# Designing a minibinder for subunit R of a type I restriction-modification system

The target is subunit R of a type I restriction-modification system from Gracilibacillus boraciitolerans, possibly a single domain of it.

Target sequence: MAALGKFRLFAETMTKYILAFEEVDEPYGMSQVDRLRLLYQEQVLSRSINELFQMIRMSGNKATHEALYGTVEEAKIIHRTAYQLATWYMEVYGDWNFEVPPPIKTQKILN

Starting binder: MSEEEEEEEEDLEEELGLLILILSILEQIFKSSSKNSKIKKEEKESAKEQYDDFVELIAEEYGLTKEEVLEKVEEFRRRRKR

Folding the sequences together gives this model.
Amino acid sequence: MAALGKFRLFAETMTKYILAFEEVDEPYGMSQVDRLRLLYQEQVLSRSINELFQMIRMSGNKATHEALYGTVEEAKIIHRTAYQLATWYMEVYGDWNFEVPPPIKTQKILN
Amino acid sequence: MSEEEEEEEEDLEEELGLLILILSILEQIFKSSSKNSKIKKEEKESAKEQYDDFVELIAEEYGLTKEEVLEKVEEFRRRRKR
């Protein structure tokens, strides 16, 4: 799956949305490392969450991960990392309290 | 049976779950109102493009139609226990 760049872009979109939601100013030309630094400084991100974002940011970097660059193993690590981040995001910023259609008020078990 | 077959099935299920979760987040972002978030229009447009890219990726990888992918996203949103 050639999705590493997509996961990095997704993570950037997440941090930009979080900055906007928390009303933290984002200077022009800010990089992802700068966004993460700002979010951590503002105590929006815990250390553990910041580390997960950093792992995504550094993925696909030939200088850092040349032996794993573009491999299935790198993709698996990034998938797990992205899953942890996405789960955290939904817990904090997701549509909590969204209800599915109201439960059936009759005694029938089948929907 | 083989450990490879069982391990492959688990990997596919986890990957699909991740991709559906990503779609849910991107949808929230590009559908967010200015009343709830000050995110820029260009970032919403980027989120929509990413959403479309992931839908196509999932459809191709899992042999699904785009409608089937969208149904899974909707089903996931209902299952978040909310």
């Amino acid at each position: 799956m050639a999705a590493l760049g997509k996961f990095r872009l997704f993570a950037e979109t997440m941090t930009k949305y979080i900055l906007a939601f928390e009303e933290v100013d984002e200077p022009y030309g800010m990089s992802q490392v700068d966004r993460l630094r700002l979010l951590y400084q503002e105590q929006v991100l815990s250390r553990s969450i910041n580390e997960l974002f950093q792992m995504i940011r550094m993925s696909g970097n030939k200088a850092t991960h040349e032996a794993l660059y573009g491999t299935v193993e790198e993709a698996k690590i990034i998938h797990r990392t992205a899953y942890q981040l996405a789960t955290w995001y939904m817990e904090v910023y997701g549509d909590w309290n969204f209800e599915v259609p109201p439960p059936i008020k009759t005694q029938k078990i089948l929907n | 049976m083989s450990e490879e077959e069982e391990e492959e099935e688990e990997d596919l299920e986890e990957e699909l779950g991740l991709l559906i979760l990503i779609l849910s987040i991107l949808e929230q972002i590009f559908k967010s109102s200015s009343k709830n978030s000050k995110i820029k229009k260009e970032e919403k447009e980027s989120a929509k493009e990413q959403y479309d890219d992931f839908v196509e990726l999932i459809a191709e990888e899992y042999g699904l139609t785009k409608e089937e992918v969208l149904e899974k996203v909707e089903e996931f949103r209902r299952r978040r226990k909310r």

Every structure and outcome here is a computed prediction, with no laboratory measurement behind it.

## Round 1

Problem: The starting binder is our reference. How does it respond to L18V and L19W in helix 1, K38Y in the following loop and R78T in helix 3?

Solution: These mutations are predicted to weaken binding greatly, so the reference stays. Binder Leu18 nestles among the target's Phe7, His79, Ala82 and Tyr83, whereas the shorter valine reaches only Tyr83. Trp19 keeps the old leucine's contact with target Phe7, and the other two positions contribute little. Underfilling the space around position 18 is a plausible cause, though the binder also shifts.

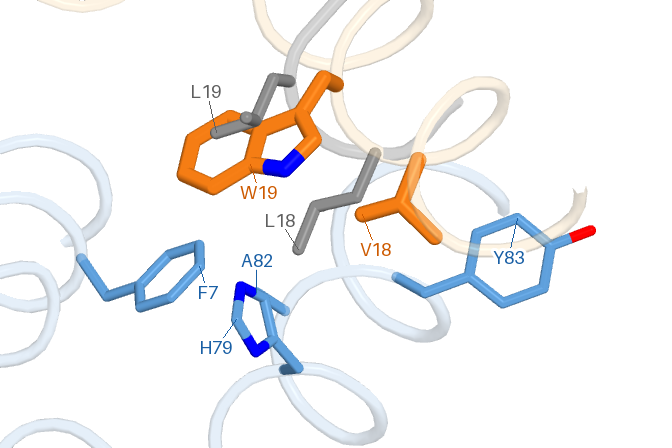
L18V and L19W near target Phe7, His79, Ala82 and Tyr83, with old side chains gray, new ones orange and target residues blue. Only one of the repeated predictions is pictured each time, with dashes for its possible hydrogen bonds; only those that persist from model to model count as bonds in the text.

## Round 2

Problem: What happens with I25M in helix 1, K38F in the loop and D53S in helix 2?

Solution: The design ranks far lower and is dropped. Binder Ile25 sits against target Phe10, Ala86, Tyr89 and Met90. Methionine gains Met14 but leaves Ala86 and Met90, suggesting that a branched side chain fits better. Phe38 adds contact with target Ala20, Glu23 and Asp25, although an aromatic ring is a poor partner for acids. Ser53 only grazes the target.

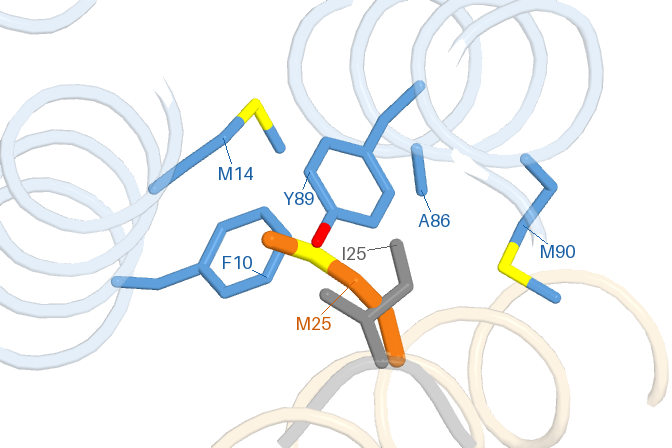
I25M among target Phe10, Met14, Ala86, Tyr89 and Met90.

## Round 3

Problem: How do I22V, L26M and I29A in helix 1 fare alongside E61Q in helix 2?

Solution: They rank lower, and none is kept. Binder Val22 holds target Phe10 but loses Phe7, while Ala29 holds Tyr17 but loses Thr13. Met26 meets Phe10 as leucine did, and Gln61 makes no lasting contact. Trimming two hydrophobic side chains at once may leave the interface too loosely filled.

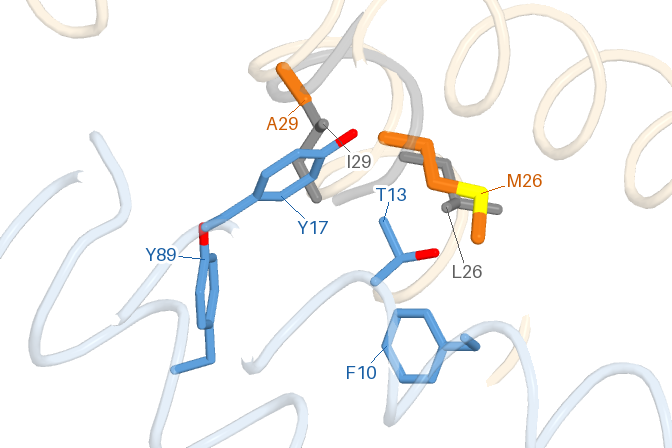
I29A and L26M beside target Phe10, Thr13, Tyr17 and Tyr89.

## Round 4

Problem: What comes of E15L in helix 1, L57Y in helix 2 and R82Q at the C-terminus?

Solution: Predicted binding is about unchanged, and so is the reference. Binder Leu15 keeps target His79 but gives up Met1. Tyr57 lies against target Ala3 and Lys6, where leucine only brushed Ala3, and position 82 stays out of contact. The gains and losses may simply cancel.

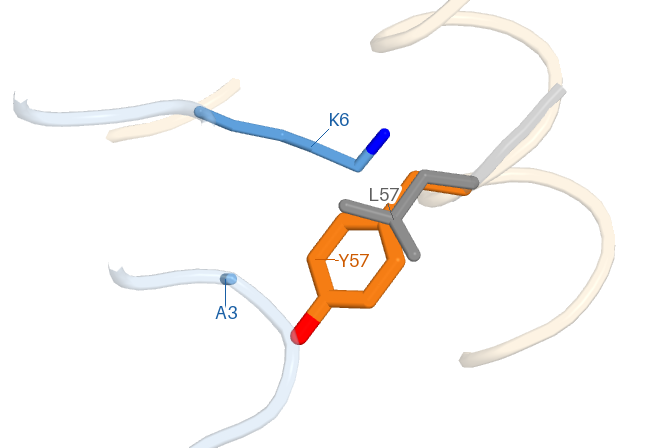
L57Y beside target Ala3 and Lys6, with the old binder laid onto the new pose.

## Round 5

Problem: Where do the loop mutations I39V and K40Q, plus Q50E in helix 2, take the design?

Solution: It ranks lower, so we set it aside. Binder Val39 loses isoleucine's contact with target Tyr17, and both it and Gln40 merely skim Ala20. Glu50 preserves glutamine's packing against target Leu9 and its hydrogen bonds to Thr13 and the Phe10 backbone. The looser hold around Tyr17 is the more visible loss, though the new charge could also cost something.

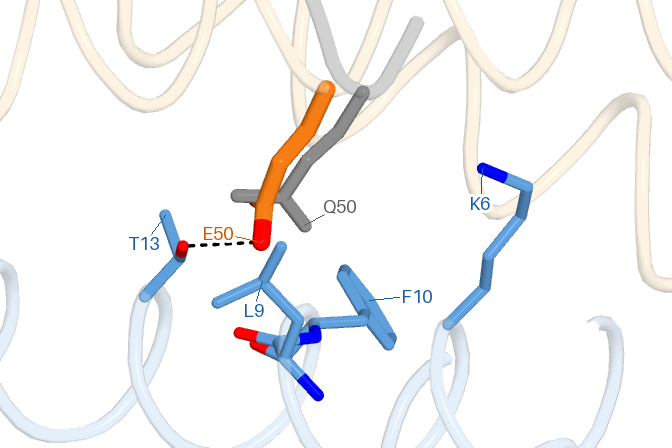
Q50E near target Lys6, Leu9, Phe10 and Thr13.

## Round 6

Problem: What is the effect of S46E and L57I in helix 2, with R82H at the C-terminus?

Solution: The ranking hardly moves, and the reference stands. Binder Glu46 forms a salt bridge with target Lys16, where serine only brushed Thr13. Ile57 settles against target Lys6, and His82 stays clear. Salt bridges near solvent often repay little more than the cost of shedding water, which may apply here.

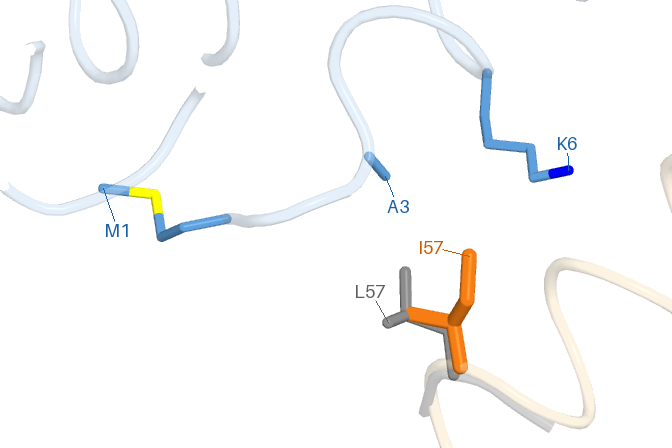
L57I near target Met1, Ala3 and Lys6.

## Round 7

Problem: How does the design take L21I in helix 1 and F54Y in helix 2?

Solution: It ranks about level, so neither mutation is carried forward. Binder Ile21 covers target Tyr83 and Ala86 just as leucine does. Tyr54 stays on target Lys6 and hydrogen bonds to its backbone, but loses phenylalanine's contact with Phe7. Both positions seem to tolerate a close chemical relative.

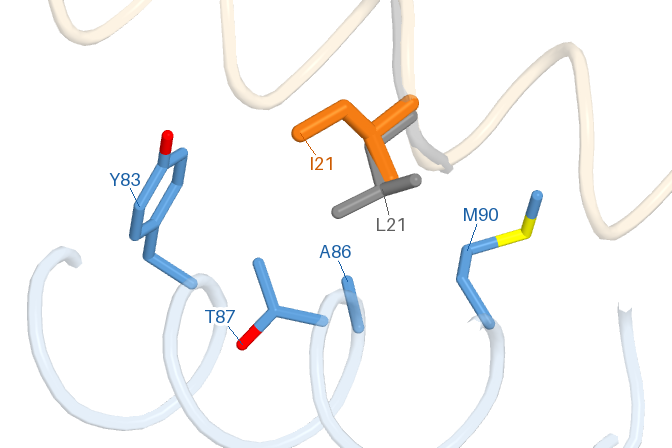
L21I beside target Tyr83, Ala86, Thr87 and Met90.

## Round 8

Problem: What do I29M in helix 1 and Q50D in helix 2 do together?

Solution: Predicted binding stays much the same, and we keep the reference. Binder Met29 retains target Thr13 and Tyr17, extends to Met14 and Tyr89, and adds a hydrogen bond from its backbone to Tyr17. The shorter Asp50 still bonds to target Thr13 but no longer to the Phe10 backbone. A gain at one position may be masking a loss at the other.

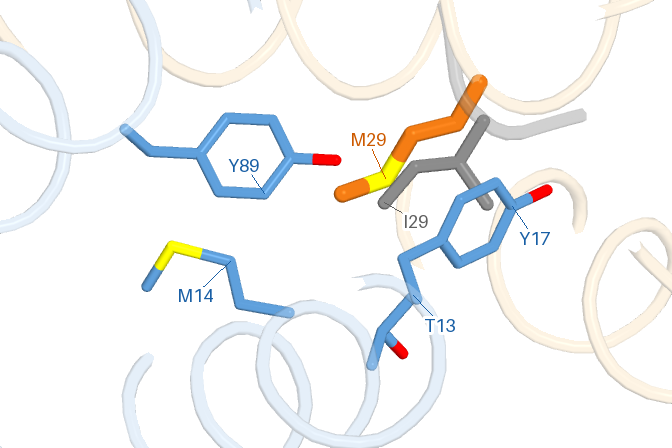
I29M among target Thr13, Met14, Tyr17 and Tyr89.

## Round 9

Problem: What if E3V near the N-terminus joins E15L, I22V and I29M in helix 1?

Solution: This combination is predicted to strengthen binding and becomes the reference. Binder Met29 makes the same extended contacts as in round 8, now with Gln50 intact. Leu15 and Val22 again give up target Met1 and Phe7 respectively, and Val3 has no lasting partner. As the binder shifts, its Asn36 and Ile39 reach target Phe21, and Leu57 reaches Lys6. Fuller packing around Met29 is an attractive explanation, but that mutation is never tested alone.

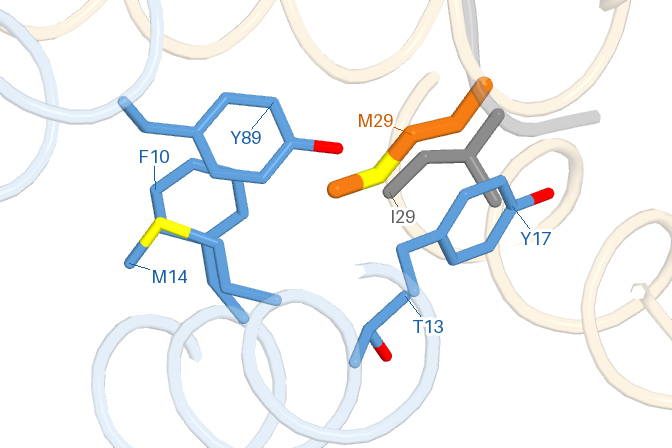
I29M with target Phe10, Thr13, Met14, Tyr17 and Tyr89.

## Round 10

Problem: How does the new reference handle V22H in helix 1, S32A in the loop and K81R near the C-terminus?

Solution: The variant ranks lower and is discarded. Binder His22 touches target Phe7 as well as Phe10, but puts polar atoms in a greasy spot, which may be why it suits less than valine or isoleucine. Ala32 loses serine's faint contact with target Tyr17, and Arg81 only skims Trp96 and Asn97.

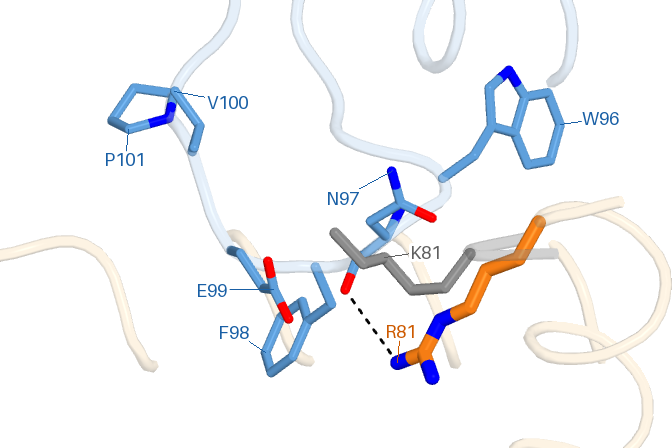
K81R beside the target stretch from Trp96 to Pro101.

## Round 11

Problem: What follows from L18F in helix 1, E75S in helix 3 and R82P at the C-terminus?

Solution: Binding is predicted to weaken, so the reference holds. Binder Phe18 meets the same target residues as leucine: Phe7, His79, Ala82 and Tyr83. Ser75 and Pro82 lie off the interface, while binder Asn36 slips away from target Phe21. The contacts offer no clear explanation, though the ring may be too bulky.

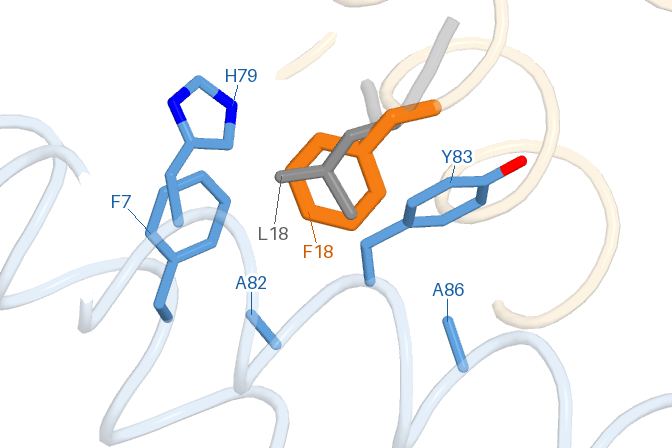
L18F among target Phe7, His79, Ala82, Tyr83 and Ala86.

## Round 12

Problem: How do I39W in the loop and F54D in helix 2 affect the ranking?

Solution: The pair ranks lower and is not kept. Binder Trp39 stays on target Tyr17 but swaps Phe21 for Lys16 and Ala20. Nearby, binder Glu43 loses its salt bridge to Lys16 and approaches the like-charged target Glu26, and Met29 loses its hydrogen bond. Asp54 pairs with target Lys6 but abandons Phe7. Either crowding in the loop or the missing ring at 54 could be responsible.

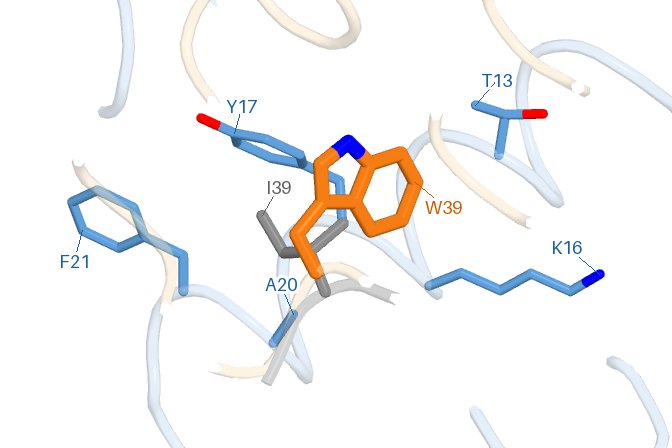
I39W near target Thr13, Lys16, Tyr17, Ala20 and Phe21.

## Round 13

Problem: What happens when helix 3 and the tail receive E75R, F76Y, R80L and R82I?

Solution: There is no real change in rank, and the reference remains. Binder Tyr76 moves from the edge of target Met90 onto Ile109, and Leu80 trades Met90 for Pro101. Arg75 grazes target Asn111, while Ile82 finds no partner. This end of the binder appears able to exchange peripheral contacts at little cost.

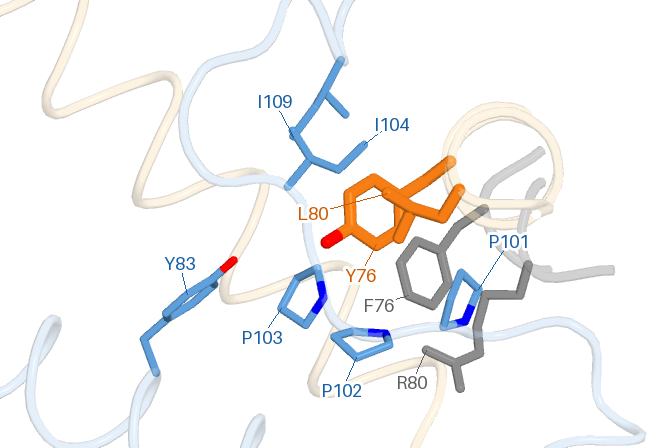
R80L and F76Y near target Tyr83, Pro101 to Ile104 and Ile109, with the old binder laid onto the new pose.

## Round 14

Problem: What results from one mutation in each helix: L26M, Q50M and R80D?

Solution: The design ranks far lower and is dropped. Binder Met50 lies against target Leu9, Phe10 and Thr13 but cannot make glutamine's hydrogen bonds. Asp80 lets go of target Met90, while Met26 keeps Phe10. The binder shifts, pulling its Leu18 off target Phe7 and Ala82, and a new salt bridge from its Asp53 to Lys6 fails to compensate. Losing the polar anchor at 50 probably contributes.

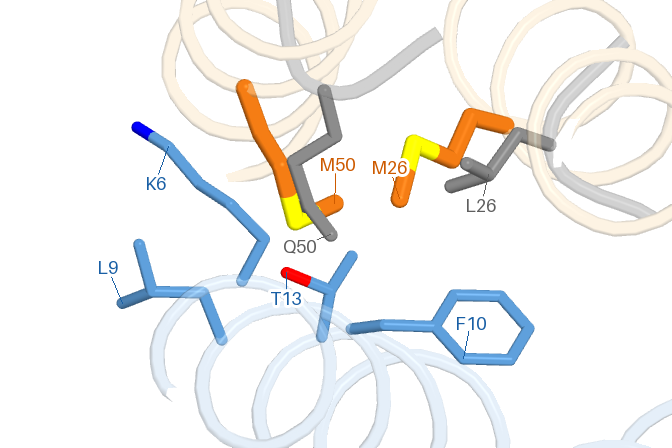
Q50M and L26M with target Lys6, Leu9, Phe10 and Thr13.

## Round 15

Problem: How do G17N and Q28K in helix 1 combine with D53P in helix 2 and R77Y in helix 3?

Solution: They are predicted to weaken binding, and none is adopted. Binder Lys28 leaves target Met90 for Gly94 and a salt bridge with Asp95. Asn17 gains target Pro103, and Tyr77 touches nothing consistently. Pro53 presses on target Lys6, which binder Leu57 releases. Proline disrupts helical hydrogen bonding, so a distorted helix 2 may outweigh the added contacts.

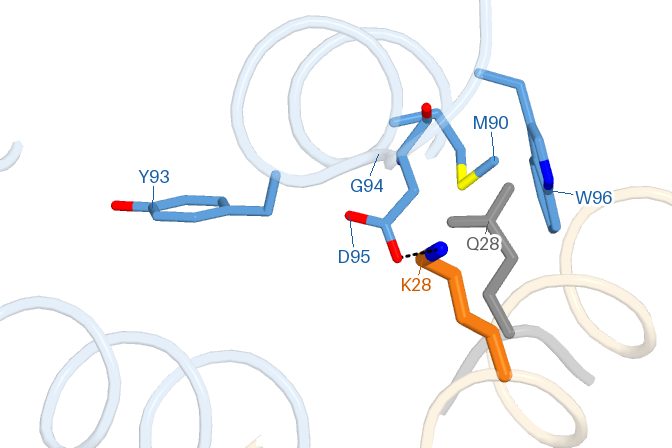
Q28K near target Met90, Tyr93, Gly94, Asp95 and Trp96.

## Round 16

Problem: What about E7M near the N-terminus and K38R in the loop?

Solution: This design ranks higher and takes over as the reference. Binder Arg38 keeps lysine's contacts with target Ala20 and Glu23 and adds a salt bridge to Asp25. Its broad, positively charged tip suits this acidic loop, a match that tyrosine and phenylalanine could not offer. Met7 has no stable contact here, so arginine is the likelier contributor.

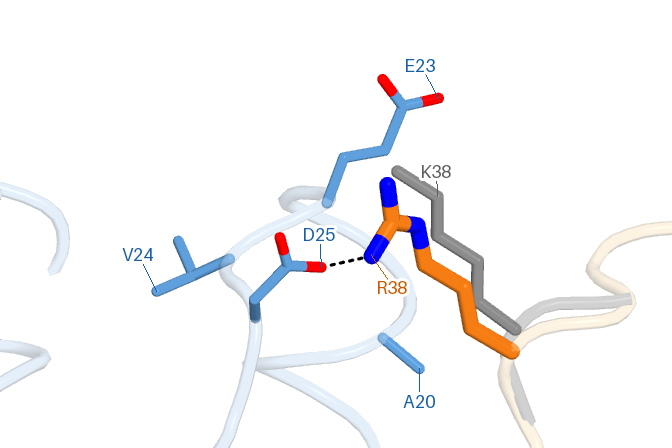
K38R beside target Ala20, Glu23, Val24 and Asp25.

## Round 17

Problem: How does Q28N in helix 1 fare with E43Y and L57Y in helix 2?

Solution: These mutations are predicted to strengthen binding, and all are carried forward. Binder Tyr43 gives up glutamate's salt bridge with target Lys16, but lies against both Lys16 and Tyr17 and hydrogen bonds to Glu26. Tyr57 keeps target Ala3 and Lys6, Asn28 withdraws from Met90, and binder Leu15 gains Phe7. Tyr43 plausibly matters most, combining a ring for packing with a hydroxyl for the nearby acid, but it is not tested separately.

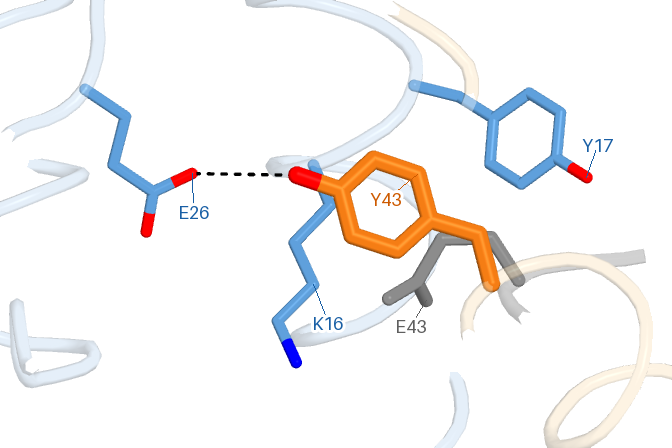
E43Y with target Lys16, Tyr17 and Glu26.

## What this target wants

The round 17 design is the best overall and ranks far higher than the start. It carries E3V, E7M, E15L, I22V, Q28N, I29M, K38R, E43Y and L57Y.

Final binder: MSVEEEMEEEDLEELLGLLILVLSILENMFKSSSKNSRIKKEYKESAKEQYDDFVEYIAEEYGLTKEEVLEKVEEFRRRRKR

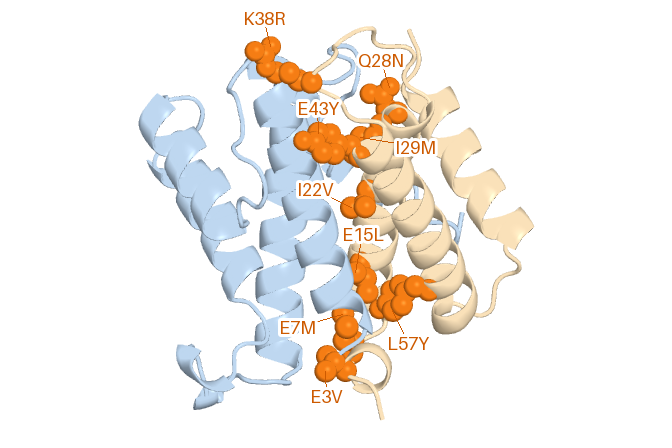
The final complex, with the target pale blue, the binder pale orange and side chains that differ from the start as orange spheres.

The predictions favor a hydrophobic face on binder helix 1. Leu15, Leu18, Leu19, Leu21, Val22, Ile25 and Leu26 cover the target surface around Phe7, Phe10, His79, Tyr83 and Ala86, and the longer Met29 reaches Met14, Tyr17 and Tyr89. In the final model, binder Val3 also meets target Met1, Thr71 and Val72, and Met7 meets His79.

Around that core, they favor matched polar partners. Binder Asp11 pairs with target Lys76 and Arg38 with Asp25, while Gln50 hydrogen bonds to Thr13 and the Phe10 backbone. Binder Ile39 and Tyr43 cover target Tyr17, with the tyrosine also bonding to Glu26, and aromatic rings at 54 and 57 flank Lys6.

Since the mutations come in groups, the warnings are inferences. The predictions discourage resizing binder Leu18 or Ile39, methionine at 25 or 26, histidine at 22, alanine at 29, an aromatic at 38, a nonpolar side chain at 50, proline within helix 2, and trading the ring at 54 for a charge.